Target, ATP synthase subunit delta from bacteria: MKEMIVKRYVKALFENFGDDRLNDFLSSLNKISSLYGMEKFKTILQSPDVEKQTKEEFVLSCVDQKDKEVVNFIKLLSSNDRLLLIPNITKELQRRVSQRDNIYEGELISDWDISKEEVKKLENGFGKKFGATVKLNVSKGDYPGIKIAIDGLGVEASFSVDRLKAQITEHILKAI

Starting design, a 63-residue minibinder: MEEIFKYLVIIQILLYVHGSPKRDEYREILLQALMQYLRENGFSDDQIEKIKKSLKKFFDSFP

Folding the sequences together gives this model.
């Protein structure tokens, strides 16, 4: 039931908006959806003691009021008591937009700064391998190597500096 | 010293994701970077040639 309702909202967005506008719409929904990760934000929206109009105004306060289409969408969800579905709608919209564009986001974790040029080469390599457009979100971690995960493509791999060094050293020692 | 292996890890990933002819190009880049590193660390030309043959077989075995 909940999944069916979410899919109906996303279908309606696709039927009413062109590709560029859907990308802008998704960006706005991602910003709103990130606030749902805060327990205080969720508690207000779940509370039976908070009136529907108050919940609506609370969510709208986080939105650019000049973006009439996003404002109207939030008002529609509010009128149907579905403001709690925003994270689910956002996730499904993201999935459909990515499927349309054949674009997959991944994570790259390392303990050193990998240049933008090197990241682009990796994105292009994975994109060519899987017939897709790949975007890698780079973050610093404690891994002395490179970890790459692209969930939509089933990629999860780790490349250790120490392991490569050990393998190369072994071959050097055997050859001399 | 640690910096060269960081570079080589990136080339290793590029070997993993590419087919020919790009894979062959990256194998050569990796091999030449290693040979230059060995020269800078005092290996003789004869030693480098023996190591090159071993490493070429190793890198050719990558899927």
């Amino acid at each position: 039931m909940k999944e069916m309702i979410v899919k109906r909202y996303v279908k309606a967005l696709f039927e009413n908006f062109g590709d560029d506008r859907l990308n802008d719409f998704l960006s706005s929904l991602n910003k709103i959806s990130s606030l749902y990760g805060m327990e205080k934000f969720k508690t207000i929206l779940q509370s039976p003691d908070v009136e529907k109009q108050t919940k609506e105004e609370f969510v709208l306060s986080c939105v650019d009021q000049k973006d009439k289409e996003v404002v109207n969408f939030i008002k529609l969800l509010s009128s149907n008591d579905r403001l709690l579905l925003i994270p689910n709608i956002t996730k499904e919209l993201q999935r459909r937009v990515s499927q349309r564009d054949n674009i997959y986001e991944g994570e790259l974790i390392s303990d050193w700064d990998i240049s933008k040029e090197e990241v682009k080469k990796l994105e292009n390599g994975f994109g060519k391998k899987f017939g897709a457009t790949v975007k890698l979100n780079v973050s610093k971690g404690d891994y002395p190597g490179i970890k790459i995960a692209i969930d939509g493509l089933g990629v999860e791999a780790s490349f250790s500096v120490d392991r490569l060094k050990a393998q190369i050293t072994e071959h050097i020692l055997k050859a001399i | 010293m640690e910096e060269i292996f960081k570079y080589l890890v990136i080339i290793q990933i590029l070997l993993y994701v590419h087919g020919s002819p790009k894979r062959d190009e990256y194998r050569e880049i990796l091999l030449q970077a290693l040979m230059q590193y060995l020269r800078e660390n005092g290996f003789s030309d004869d030693q480098i040639e023996k190591i090159k043959k071993s490493l070429k077989k190793f890198f050719d075995s990558f899927p």

The site is largely hydrophobic. The binder's first helix lies against target L122, F126, I146, I148 and F159, with W112 and several charged residues at the rim. Its third helix meets the target stretch carrying I168, H171, I172 and I176. All structures and binding outcomes here are computed, not measured.

## Mutant 1: V17->L

Binder V17 rests against target G125, F126 and K129. The predicted effect of leucine on binding is essentially null. L17 keeps G125 and F126 but loses K129, suggesting that either aliphatic side chain can cover this edge. The starting design stays.

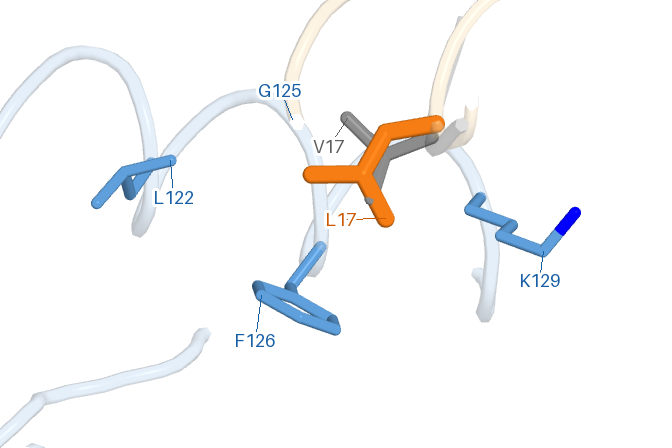
V17->L beside target L122, G125, F126 and K129, with the old side chain gray, the new one orange and target residues blue. In every panel, a dashed line is a polar contact in that particular model; the discussion ignores those that don't recur across predictions.

## Mutant 2: L8->V + L14->F + F43->L

Binder L8 grazes target L164 and I168, L14 contacts K121 and L122, and F43 contacts I172. What this mutant does to predicted binding is reduce it sharply. No reliable complex emerges, so although every mutation stays hydrophobic, the offending change cannot be identified.

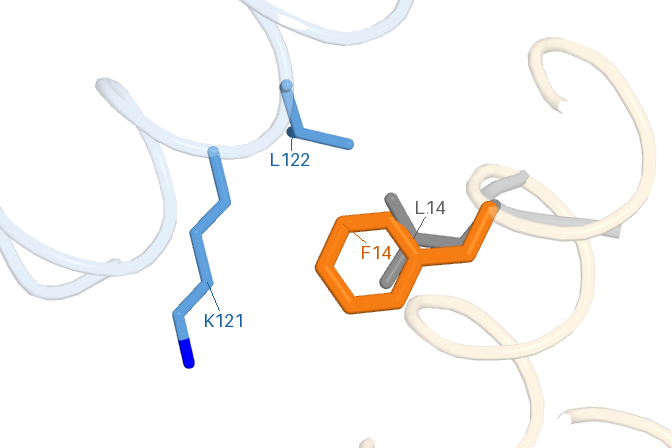
L14->F beside target K121 and L122.

## Mutant 3: I51->Q

Consider binder I51, which sits against target I172, A175 and I176. With glutamine there, predicted affinity is lowered. Q51 only skims those residues, and binder F43 and L55 lose contact with target I172 and I168, respectively. A polar amide probably makes a poor partner for this nonpolar patch.

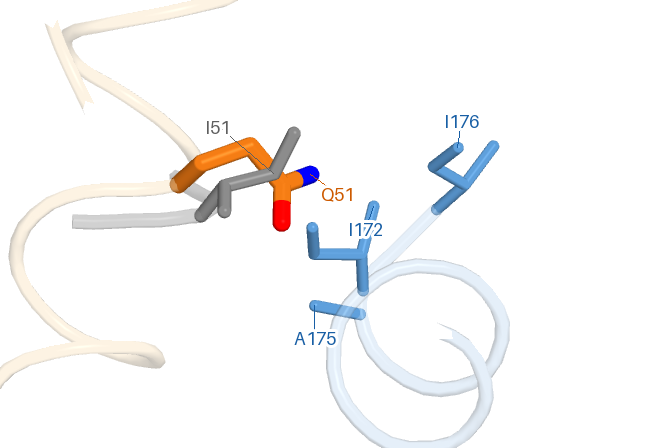
I51->Q beside target I172, A175 and I176.

## Mutant 4: L8->N

Binder L8 makes only light contact with target L164 and I168. For the asparagine mutant, predicted binding deteriorates severely, and no dependable pose is found. Asparagine is polar and a poor helix former, so it may unsettle the first helix or sit badly beside these hydrophobic residues.

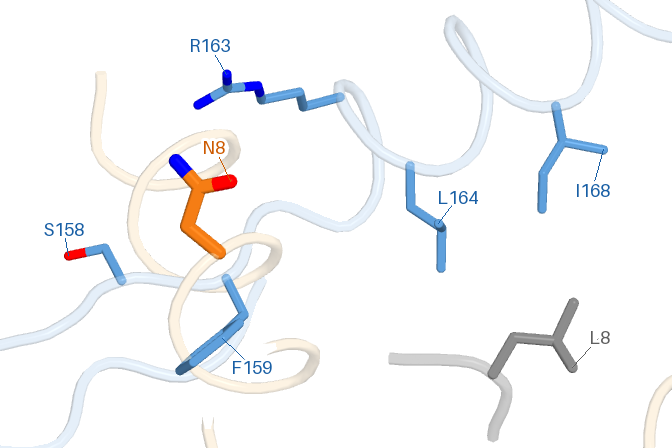
L8->N laid onto the earlier design's pose, with target S158, F159, R163, L164 and I168.

## Mutant 5: L14->I + V17->I + S54->V

Binder L14 and V17 cover the target helix from K121 to K129, while S54 hydrogen-bonds to H171. Predicted binding heads steeply downward, with no trustworthy placement of the binder. All three replacements are beta-branched, which helices tend to disfavor, and valine cannot make the serine's side-chain hydrogen bond. Their effects cannot be separated.

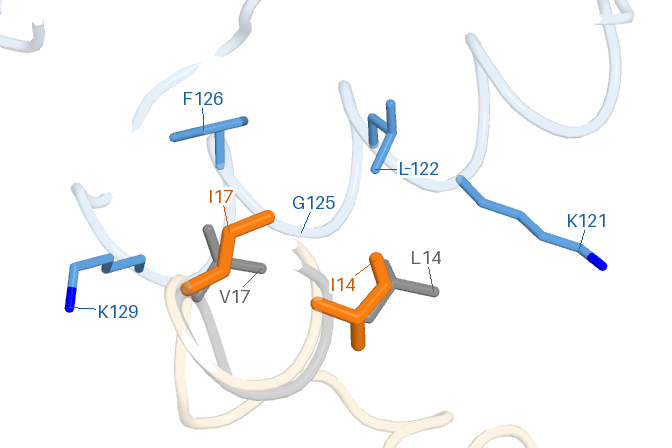
V17->I and L14->I beside target K121, L122, G125, F126 and K129.

## Mutant 6: L55->Y

Binder L55 lies against target I168 and H171. Tyrosine's computed effect on binding is negligible. Y55 merely brushes H171, but binder L38, F58 and F62 pick up contacts with target I172, I168 and L164, respectively, which may compensate. The starting design remains the best so far.

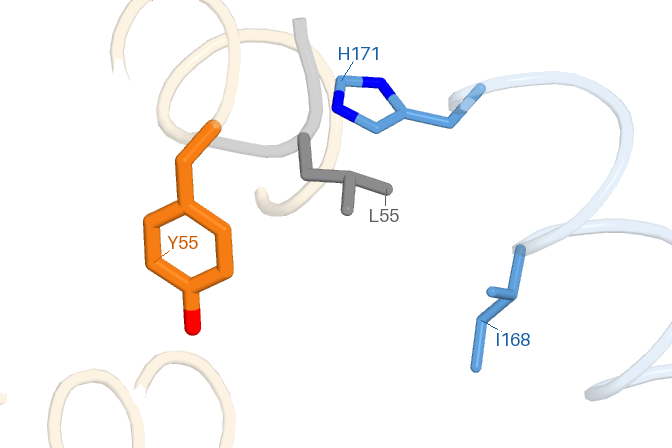
L55->Y beside target I168 and H171.

## Mutant 7: F5->W

Binder F5 leans on target K165 and I168. Tryptophan improves predicted binding. W5 keeps both partners, and binder F43 gains target I176, though a couple of other contacts lapse. The larger ring plausibly covers more of the isoleucine and the lysine's aliphatic stem. This becomes the best design so far.

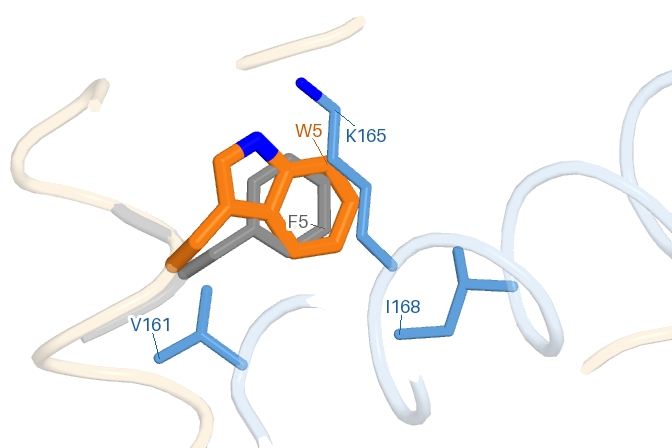
F5->W beside target V161, K165 and I168.

## Mutant 8: K6->S + I13->A + L14->D

Binder K6 contacts target W112, L14 contacts K121 and L122, and I13 nestles among L122, F126, I146, I148 and F159. Relative to the best design so far, modelled affinity is greatly lowered. S6 still meets W112, but A13 retains only F159, and D14 puts a negative charge near target E118. An emptied pocket and charge repulsion are both likely costs, though neither is tested alone.

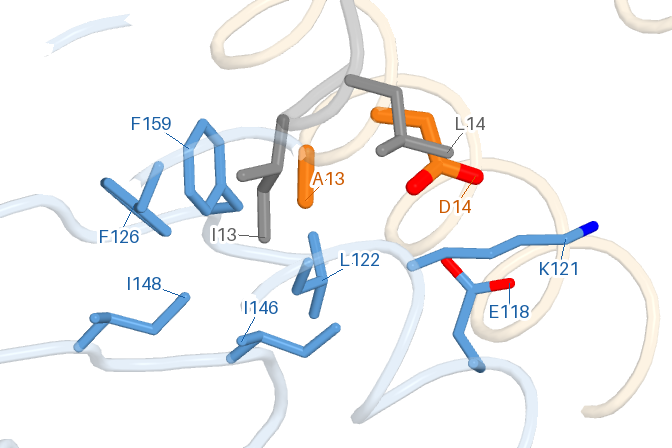
I13->A and L14->D beside target E118, K121, L122, F126, I146, I148 and F159.

## Mutant 9: K6->R

Binder K6 rests on the ring of target W112. With arginine, predicted binding persists roughly unchanged. R6 keeps W112 and adds a salt bridge to target D111, which may be worth little at a rim where water competes for the charges. The mutation is not kept here.

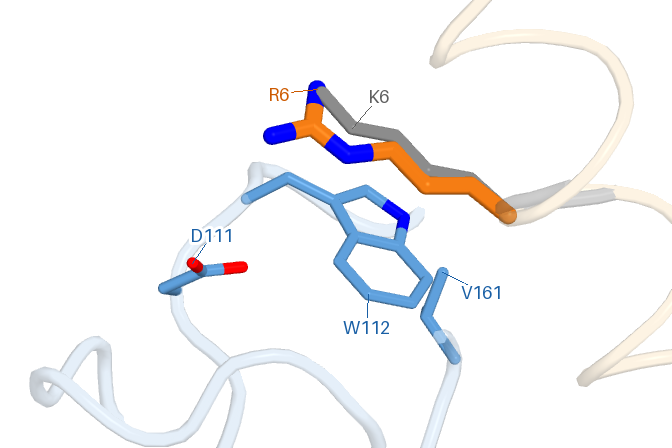
K6->R beside target D111, W112 and V161.

## Mutant 10: K57->S

Binder K57 has no lasting contact with the target. Predicted binding moves neither up nor down to any clear degree. S57 also stays clear of the target, so this side chain probably contributes little, and lysine stays.

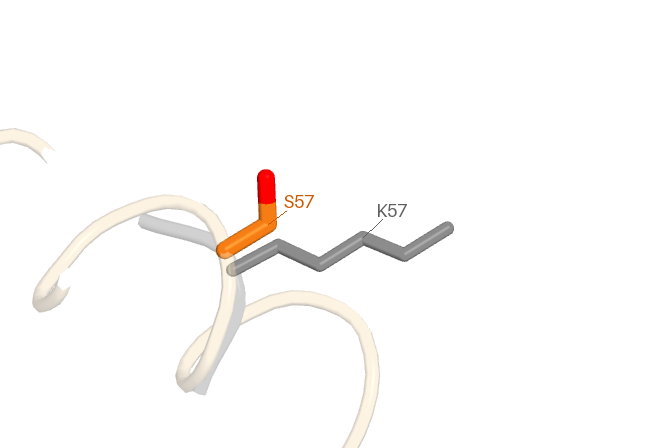
K57->S, with no target residue close enough to be drawn.

## Mutant 11: L8->Y + L38->R + F58->Y

Binder L8 skims target L164 and I168, L38 skims I172, and F58 sits against Q167 and H171. The predicted effect is strongly unfavorable, and the complex cannot be modelled with confidence. Bulk at position 8, a charge at 38 or the added hydroxyl at 58 could each be responsible.

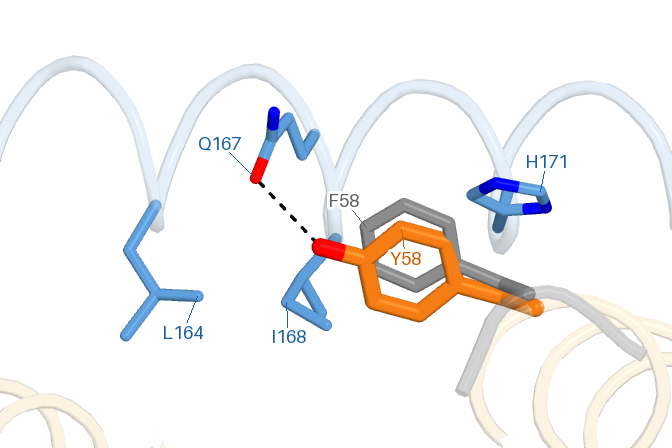
F58->Y beside target L164, Q167, I168 and H171.

## Mutant 12: L38->N

Binder L38, in the second helix, only grazes target I172. Asparagine reduces predicted binding. N38 grazes the same residue, but binder I51 loses target A175 and L55 loses H171. Leucine may help hold the third helix in position, a job less suited to a short polar side chain.

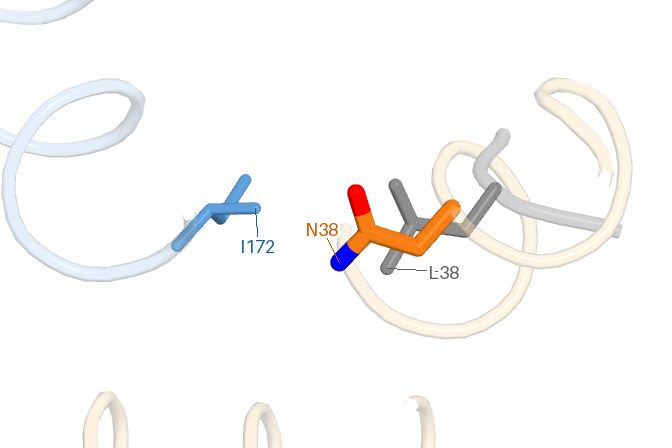
L38->N beside target I172.

## Mutant 13: L8->A

Consider binder L8 again, lightly touching target L164 and I168. With alanine, predicted affinity is raised. A8 only brushes L164, while neighboring V9 regains its contact with that residue. Unlike asparagine, alanine is nonpolar and favors helices, and its small size may let the helix settle more comfortably. This is the new best design so far, carrying W5 and A8.

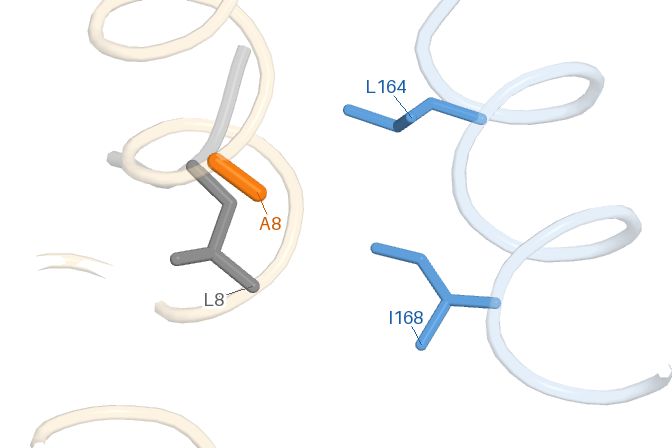
L8->A beside target L164 and I168.

## Mutant 14: K6->F + Y26->F + F62->A

Binder K6 contacts target W112, while Y26 and F62 just reach K121 and L164, respectively. For this mutant, predicted binding deteriorates badly. F6 still meets W112, but F26 and A62 have no stable target contact. Binder V9, I10 and L14 also lose target L164, E118 and K121, respectively. The first helix may have shifted, but no single mutation can be blamed.

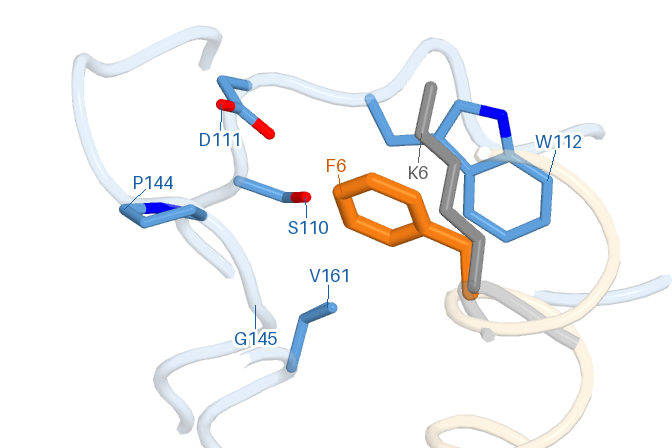
K6->F beside target S110, D111, W112, P144, G145 and V161.

## Mutant 15: K6->R + V17->L + E28->D

Binder K6 contacts target W112, V17 contacts G125, F126 and K129, and E28 has no consistent partner on the target. The predicted direction for binding is upward. R6 and L17 keep the same partners, without the earlier D111 salt bridge, D28 stays off the target, and binder I10 gains W112. K6->R and V17->L were each neutral in earlier backgrounds and E28->D is untested alone, so the source of the gain is unclear. All three are carried forward.

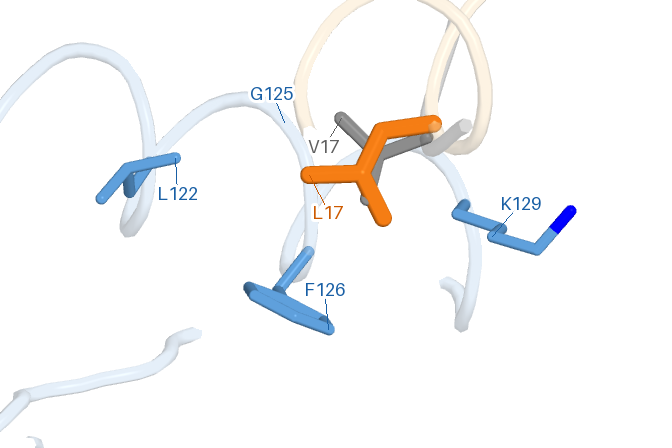
V17->L beside target L122, G125, F126 and K129.

## Mutant 16: A8->L + Q47->E + F62->L

Binder A8 lightly touches target L164 and I168, Q47 contacts I176, and F62 grazes L164. The computed effect on binding is unfavorable. L8 brushes L164, E47 keeps I176 and L62 has no lasting contact, while binder I13 loses target F126 and I148. This fits the earlier preference for alanine at position 8, though the other mutations may contribute.

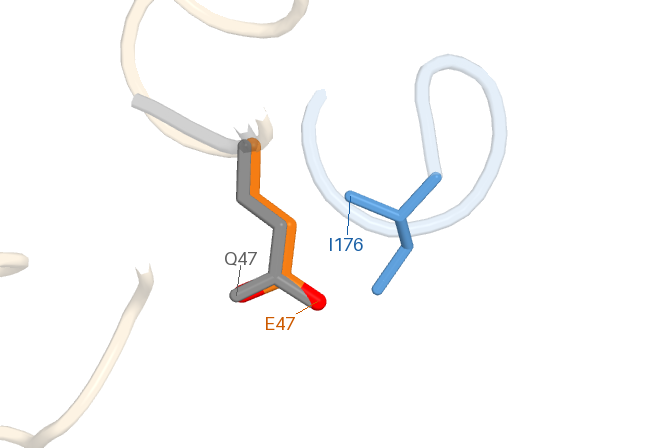
Q47->E beside target I176.

## Mutant 17: Y16->F + Y26->V + S54->I

Binder Y16 lies on target F159, Y26 skims K121, and S54 skims H171 and A175. This mutant cuts predicted binding drastically and yields no credible pose. All three mutations remove a hydroxyl and two add beta-branching within helices, but there are no contacts to show which matters.

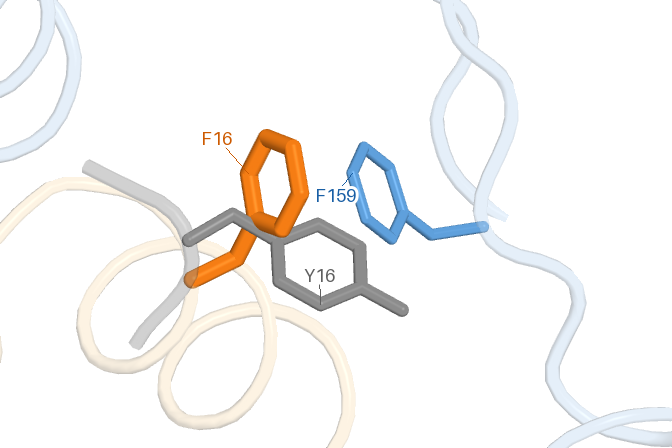
Y16->F beside target F159.

## Final design

The best design overall is mutant 15, which carries F5->W + K6->R + L8->A + V17->L + E28->D. Its interface is confidently modelled, and it is predicted to bind far better than the start.

Final sequence: MEEIWRYAVIIQILLYLHGSPKRDEYRDILLQALMQYLRENGFSDDQIEKIKKSLKKFFDSFP

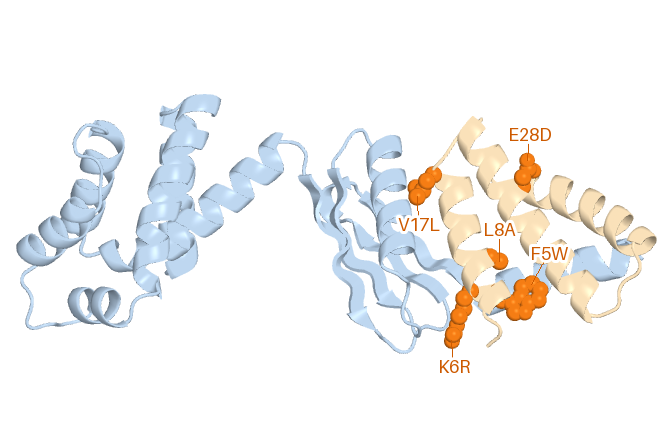
The whole final complex, with the target pale blue, the binder pale orange and side chains that differ from the start as orange spheres.

## What this target wants

The predictions favor a hydrophobic face on the binder's first helix. I13 fills the pocket of target L122, F126, I146, I148 and F159, and V9 covers I146, F159, V161 and L164. L14 and an aliphatic residue at 17 line the edge. Tryptophan is preferred to phenylalanine at 5, against target K165 and I168, and small, helix-friendly alanine does best at 8. Lysine or arginine suits position 6, beside target W112.

At the second patch, they favor nonpolar I51 against target I172 and I176, with binder L38 nearby and F43, L55 and F58 completing the contact. Position 55 tolerates tyrosine, and 57 tolerates serine.

The clearest things to avoid are asparagine at 8 or 38 and glutamine at 51, each of which lowers predicted binding alone. Shrinking I13, placing an acid at 14 near target E118, and replacing Y26 or S54 also look risky, though that evidence comes only from combined mutations.